# A nanobody against Mucorales Sin3a

A protein surface that mixes greasy and charged side chains poses a double problem: a binder has to cover the hydrophobic groups without stranding the charges beside them. The target here was such a protein, the paired amphipathic helix protein Sin3a from Mucorales, possibly a single domain of it. The binder was a 121-residue nanobody.

Target sequence: MDITEEHTKVIKQKDALTFLDDVRSEFPDDNNKVYQEFIAIMVDFRTKEIGTKQVLERTMQLFMGHHSLIQNFLQFLPPGHVLQKPKDLHDSTCIEITTPSGDLIIVDSTRGIVE

Starting nanobody: QVQLVESGGGLVQPGGSLRLSCAASGISIRGRWVGWYRQAPGKQRELVARSEPDGRTEYADSVKGRFTISRDNDKSTVYLQMNSLKPEDTAVYYCNILERKRGTNIMTASWGQGTQVTVSS

This is the structural model for those sequences.
């Protein structure tokens, strides 16, 4: 029982560290600018300066155009978020998120900013 | 203020047809994703059909070939033609319009109040 909880905690820590490495690898030529901003977002969340909605908004903007990074980050959403990706819907790169409050948020992981 | 008003629901026999309309005010549907979702009692809201600004349409597998989404950008109205209705199609149908948050890749939905579709003999 205690071993199972410790093993699960180690796996979660490893997954989070792997994701941080992915962020650095995805932006190798920006002098760690994106990585540092991501850390700042996470610190703001940990200190309760922002909530999950603001984390999502800032992080999705930060990783815009980086589909796999966005998809991997969305796996860390708090319980109660339902993540749906239409499997048979054309070439859509949109990911649907239903929040615990019932709101629908859609993330376009590959398209640029709409003018 | 964005408002979406669905209409056209009702009671229909299996095999029948209904046409749903969704009138948008306070926002143009031009250049935006619009769609129809449905929710049966005790179930999650599910996507039925989506119309993208570039003319693409997307359908749930369970309705392909029976339902058709269309839009009239000039009237700010979205339609769902439902043919060959089955009892399993019984649900509250909601339209939505997605708004992109400026400078981001995030879109959030505005929803109507829904219109009931009941398919039973």
């Amino acid at each position: 029982m205690d071993i199972t909880e410790e093993h699960t905690k180690v796996i979660k820590q490893k997954d989070a560290l792997t994701f941080l490495d992915d962020v650095r690898s995805e932006f190798p030529d920006d002098n760690n600018k994106v990585y540092q901003e991501f850390i700042a977002i996470m610190v703001d969340f940990r200190t309760k300066e922002i909530g999950t909605k603001q984390v999502l908004e800032r992080t999705m903007q930060l990783f815009m155009g980086h589909h796999s990074l966005i998809q991997n980050f969305l796996q860390f959403l708090p319980p109660g978020h339902v993540l749906q990706k239409p499997k048979d819907l054309h070439d859509s790169t949109c990911i649907e998120i239903t929040t615990p409050s019932g709101d629908l948020i859609i993330v376009d992981s590959t398209r640029g900013i709409v003018e | 203020q964005v408002q979406l008003v669905e209409s056209g629901g009702g009671l229909v026999q299996p095999g029948g047809s209904l046409r749903l309309s969704c009138a948008a005010s306070g926002i143009s549907i031009r250049g935006r994703w619009v769609g129809w979702y449905r929710q049966a009692p005790g179930k999650q809201r599910e996507l039925v059909a989506r119309s993208e600004p570039d003319g693409r349409t997307e359908y749930a597998d369970s309705v392909k070939g029976r339902f058709t989404i269309s839009r009239d950008n000039d009237k700010s109205t979205v339609y769902l033609q439902m043919n060959s209705l089955k009892p399993e199609d019984t649900a509250v149908y909601y339209c939505n319009i997605l708004e992109r948050k400026r400078g981001t890749n995030i879109m959030t939905a505005s929803w109507g109040q829904g219109t009931q579709v009941t398919v039973s003999s």

All structures and outcomes were computed, with each mutation's effect inferred from a model of the complex and never measured. Nanobody residues are numbered sequentially along the chain, not by an antibody scheme.

## The CDR loops

Trial 1 paired R50T in CDR2 with A109V in CDR3. The starting design, the running best at the outset, had no reliable placement on the target, so neither old residue had known contacts. With these mutations, the binder likely ranked below the running best. It remained unplaced, leaving no structural explanation.

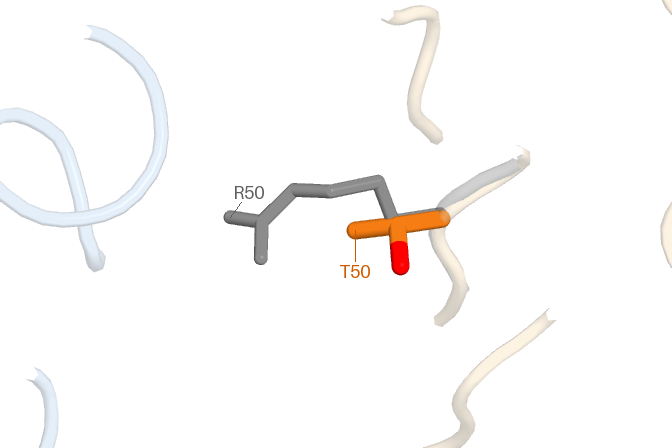
R50T, with the old binder laid onto the new pose and no target residue near enough to draw; close-ups show old side chains in gray, new ones in orange and target residues in blue. Throughout, dashed lines are the polar contacts of just the one model drawn; the text follows the consensus of the predictions, so the two can differ.

Trial 2 made K101P, at a CDR3 lysine with no established partner. Predicted affinity seemed to stay about where it was. Proline removes a charge and restricts the backbone, but the pose was still uncertain, and the lysine stayed.

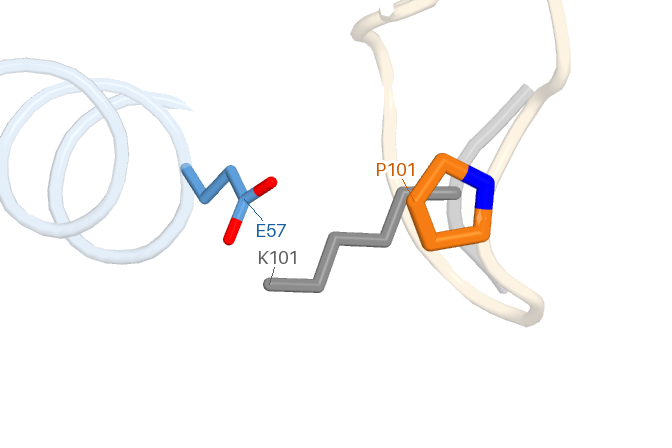
K101P beside target E57.

Trial 3 changed the neighbouring arginine, also without known contacts, by R100M. This seemed to hurt predicted binding. Methionine keeps a long side chain without the charge, but no dependable complex emerged to show why that mattered.

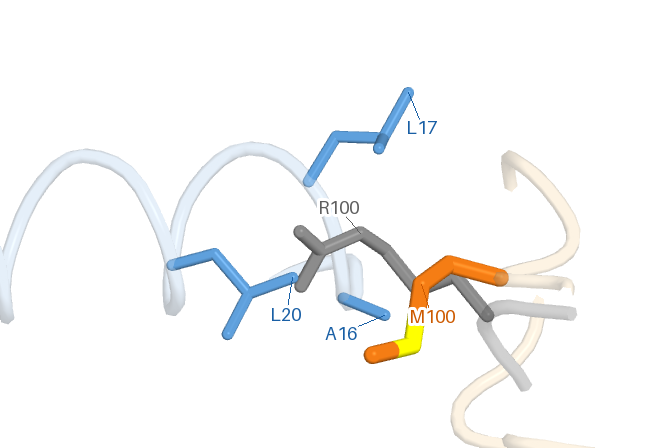
R100M near target A16, L17 and L20, with the old binder laid onto the new pose.

Trial 4 tried I106Y, replacing a branched CDR3 side chain of unknown contacts with an aromatic one. Expected affinity was compromised. The model again could not place the nanobody with confidence.

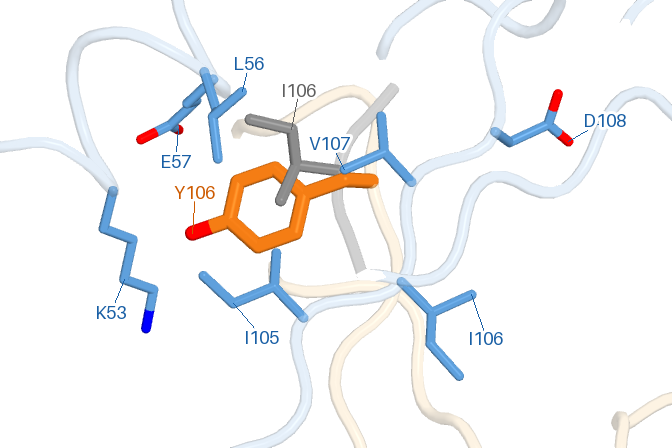
I106Y near target K53, L56, E57 and I105 through D108.

Trial 5 combined W33Q in CDR1, E58D in CDR2 and G103R in CDR3, none with a defined partner. The variant likely ranked below the running best. Its placement was unresolved, and no single mutation could be blamed.

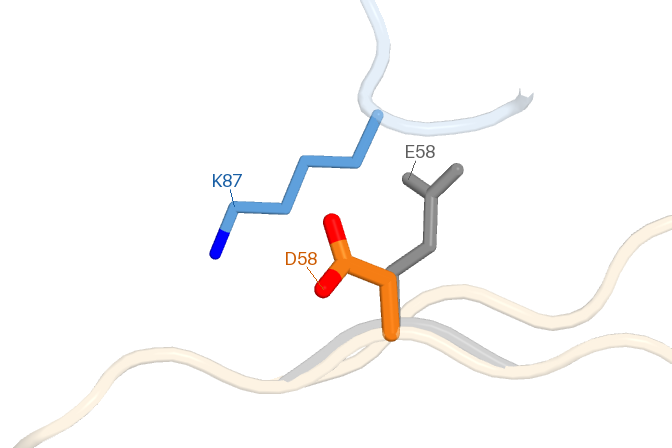
E58D near target K87, with the old binder laid onto the new pose.

Trial 6 made L98E, R100Y and N105Y, all at CDR3 positions without assigned contacts. These appeared to leave predicted affinity lower. The loop became more acidic and more aromatic, but there was no trustworthy interface to interpret.

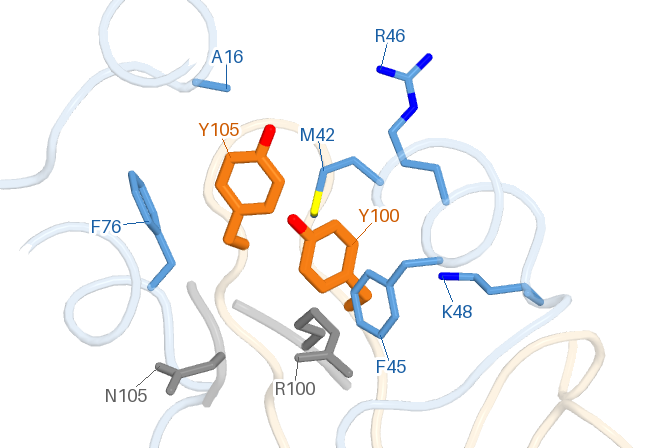
N105Y and R100Y near target M42, F45, R46 and F76, with the old binder laid onto the new pose.

Trial 7 brought together N105H, I106Y and A109Y, again in the unplaced CDR3. The set seemed to hurt modelled binding. The added rings produced no settled pose, and the starting design remained the running best.

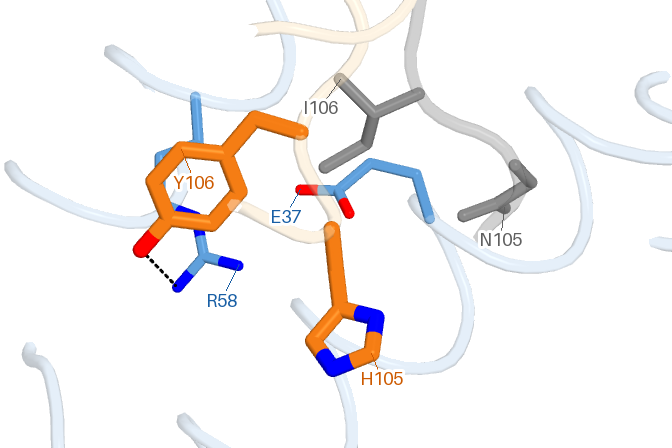
N105H and I106Y near target E37 and R58, with the old binder laid onto the new pose.

Trial 8 combined P53S in CDR2 with N105P and I106V in CDR3, where the old residues had no known partners. Predicted affinity improved, and all three were carried forward. A confident pose appeared. Binder P105 lay against target M60 and shared a backbone hydrogen bond with target D108, while binder V106 rested on target E57 and M60. Binder S53 made no consistent contact. Proline may have shaped the loop for backbone pairing, although this trial could not divide the credit.

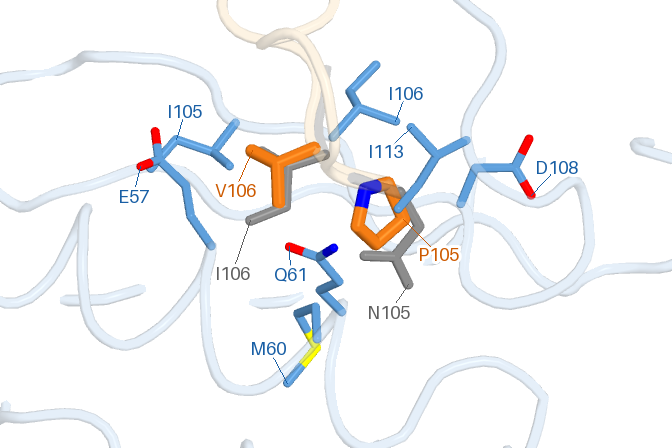
N105P and I106V among target E57, M60, Q61, I105, I106 and D108.

## Contacts along CDR2 and CDR3

Trial 9 made R56K and P105D. Binder R56 had hydrogen-bonded to target H90, and binder P105 had touched target M60 and the D108 backbone. With both mutations, the binder likely ranked below the running best. The pose became uncertain. Aspartate plausibly suited neither the greasy methionine nor the acidic D108, though losing the arginine may also have mattered.

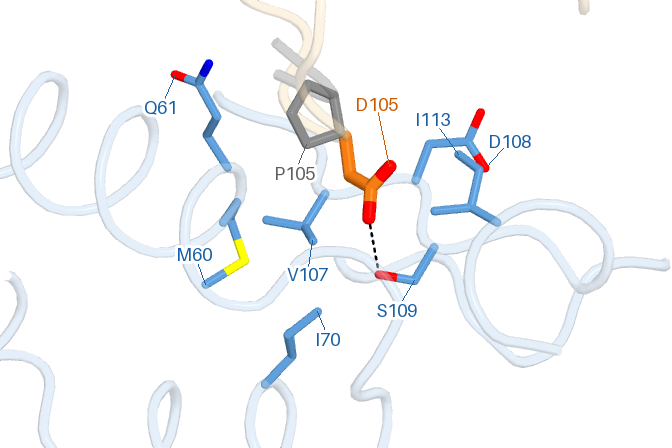
P105D near target M60, Q61, V107 and D108.

Trial 10 paired L98S with T104N. Binder L98 had leaned on target I106, while binder T104 only grazed target E57, Q61 and I113. Predicted affinity came out far lower. The model lost its confident placement, perhaps because a small, polar serine could not cover the target's isoleucine, but the mutations were not tested separately.

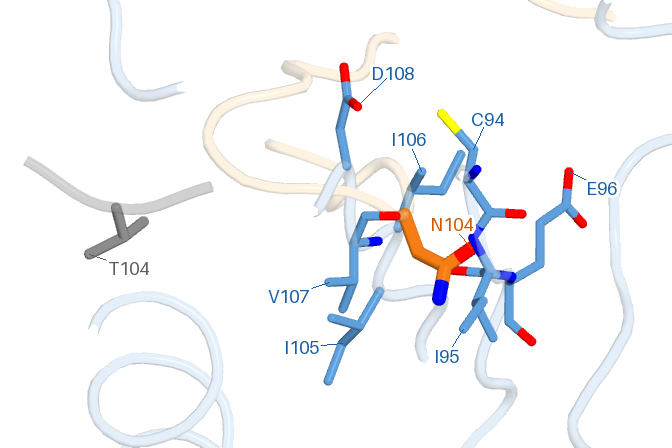
T104N near target C94 through E96 and I105 through D108, with the variant laid onto the earlier design's pose.

Trial 11 introduced E52M and T108Y. Binder E52 had just brushed target L89, and binder T108 had sat against target I105. The pair seemed to help predicted binding greatly, and the variant became the running best. Binder M52 now packed against target L89, a natural hydrophobic match. Binder Y108 spanned target K53, E57 and I105 and hydrogen-bonded to E57; tyrosine can cover the carbon stems of charged residues while offering a hydroxyl. Nearby, binder P105 gained target V107, and binder V106 traded target E57 for L56. Either mutation, or both, could have driven the gain.

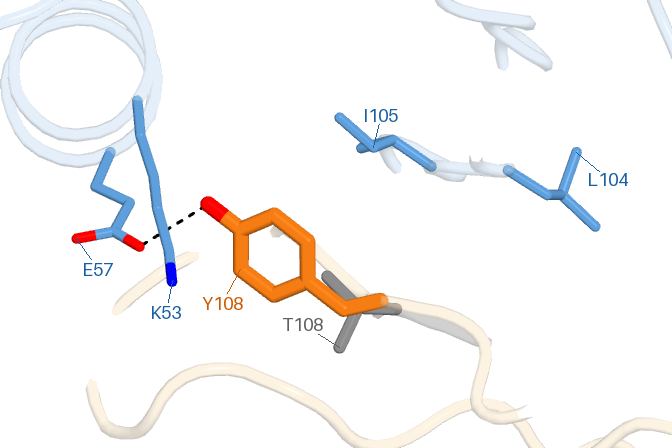
T108Y among target K53, E57, L104 and I105.

Trial 12 made T104R and Y108N. Binder T104 had by then settled against target Q61, and binder Y108 had bridged the target's helix and strand. Expected affinity was severely compromised. No reliable pose survived. Losing the ring was a plausible cause, though the bulky arginine could have contributed.

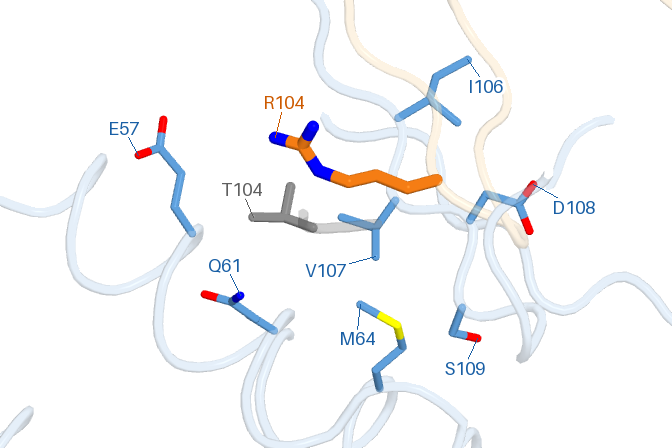
T104R near target E57, Q61, M64 and I106 through S109, with the variant laid onto the earlier design's pose.

## CDR2 and the target's D88 loop

Trial 13 tested E58S alone. Binder E58 had lain along target P86, K87 and D88, hydrogen-bonding to the K87 backbone with its own charge near that of D88. With E58S, the binder likely ranked above the running best, and the serine was kept. It touched and hydrogen-bonded to target D88, which also gained a contact with binder L47 and a salt bridge with binder R50. Removing the repulsion apparently let the aspartate settle into the nanobody.

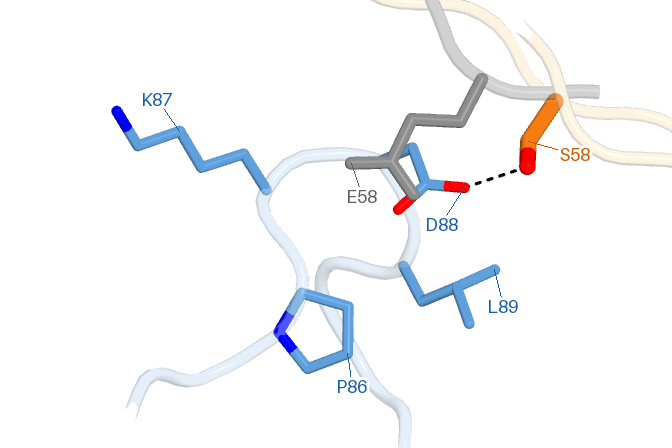
E58S beside target P86, K87, D88 and L89.

Trial 14 changed the next residue by Y59R, where the tyrosine had only skimmed target D88. Predicted affinity seemed to stay about level, and the mutation was not retained. The arginine was just as peripheral, so an opposite charge probably offered little without close contact.

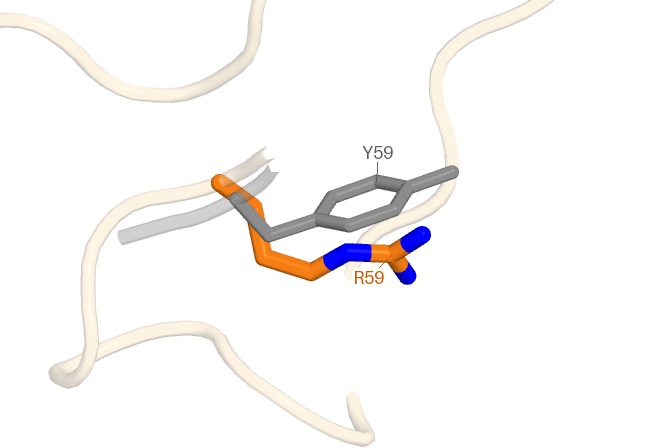
Y59R, with no target residue near enough to draw.

Trial 15 combined S58E and K101L. Binder S58 had hydrogen-bonded to target D88, and binder K101 had formed a salt bridge with target E57. The changes seemed to hurt predicted binding badly. The glutamate returned to target P86 and K87, and target D88 lost binder L47 and R50, reversing trial 13. Leucine still touched target E57 but could not pair with its charge. Both losses probably counted; the tolerance of K101P in trial 2 had come in a design with no settled pose.

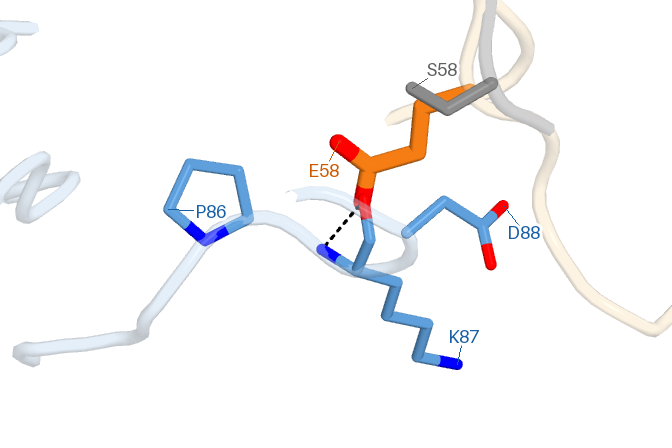
S58E beside target P86, K87 and D88, with the old binder laid onto the new pose.

## CDR3 between the target's helix and strand

Trial 16 isolated Y108N, at the tyrosine that covered target K53, E57 and I105. Expected affinity was heavily compromised. The asparagine scarcely reached target K53. Binder P105 picked up target Q61 and binder V106 regained target E57, but binder W33 lost target I106, binder M52 lost target L89, and the binder's G103 backbone lost its hydrogen bond to target Q61. The ring therefore seemed to steady the wider interface, and its removal could have sufficed to explain trial 12.

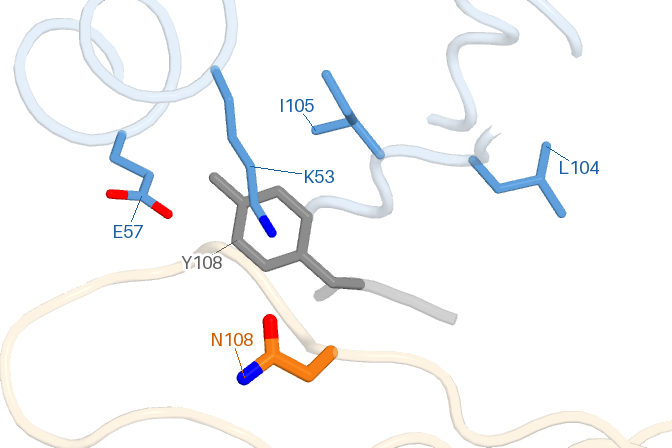
Y108N near target K53, E57, L104 and I105.

Trial 17 restored a starting residue with P105N. The proline had nestled against target M60 and V107 while pairing with the D108 backbone. With P105N, the binder likely ranked far below the running best. Asparagine kept the M60 contact and the pairing, and even added a hydrogen bond to the target's D108 backbone. However, it lost target V107, while binder W33 left target I106 and binder T104 left target Q61. Proline's rigidity and nonpolar ring were apparently worth more than the added bond, consistent with trial 9.

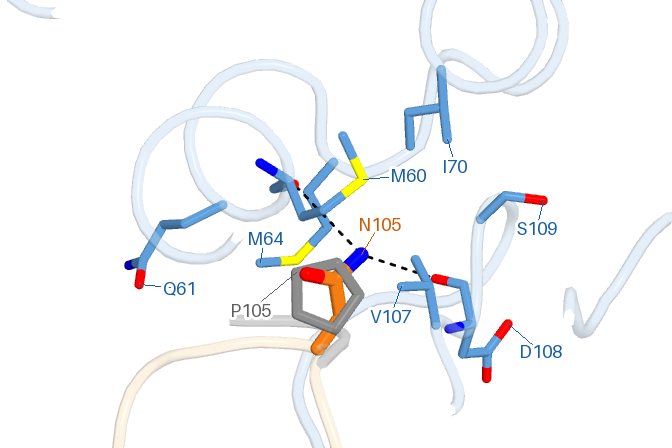
P105N among target M60, Q61, M64, V107 and D108.

## The assembled interface

The best design came from trial 13 and carried E52M, P53S, E58S, N105P, I106V and T108Y. It had a confident pose and was predicted to bind far better than the start.

Final nanobody: QVQLVESGGGLVQPGGSLRLSCAASGISIRGRWVGWYRQAPGKQRELVARSMSDGRTSYADSVKGRFTISRDNDKSTVYLQMNSLKPEDTAVYYCNILERKRGTPVMYASWGQGTQVTVSS

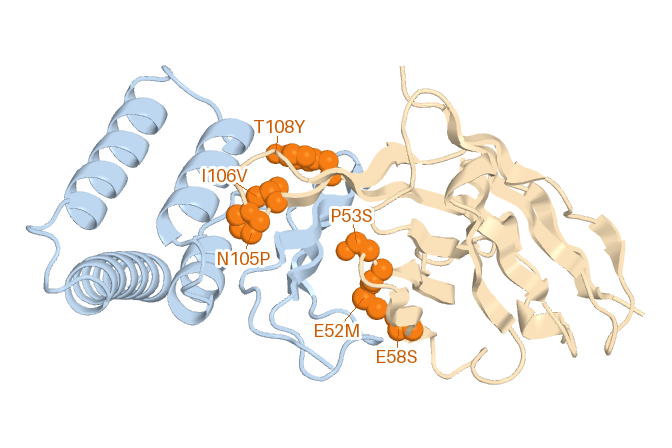
The final complex, with the target in pale blue, the binder in pale orange and side chains that differ from the start as orange spheres.

The predictions favored a CDR3 that paired with the target's strand while covering the adjacent helix. The backbones of binder P105, M107 and A109 hydrogen-bonded to target D108, I106 and L104, respectively. Single mutations most clearly supported rigid, nonpolar proline at binder 105 and tyrosine at binder 108, reaching across target K53, E57 and I105.

Around that core, the models favored hydrophobic cover: binder V106 on target L56 and M60, binder W33, L98 and M107 on target I106, binder M52 on target L89, and framework Y37 and W111 on target L104. The target's acids took complementary partners, with binder K101 at E57, binder R50 at D88 and E96, and a small, neutral hydrogen-bonding serine at binder 58. Apart from that serine, these assignments rested on modelled contacts or combined mutations.

The predictions argued against an acid at binder 58 beside target D88, against short polar replacements at binder 105 and 108, and, less directly, against giving up binder L98 or K101.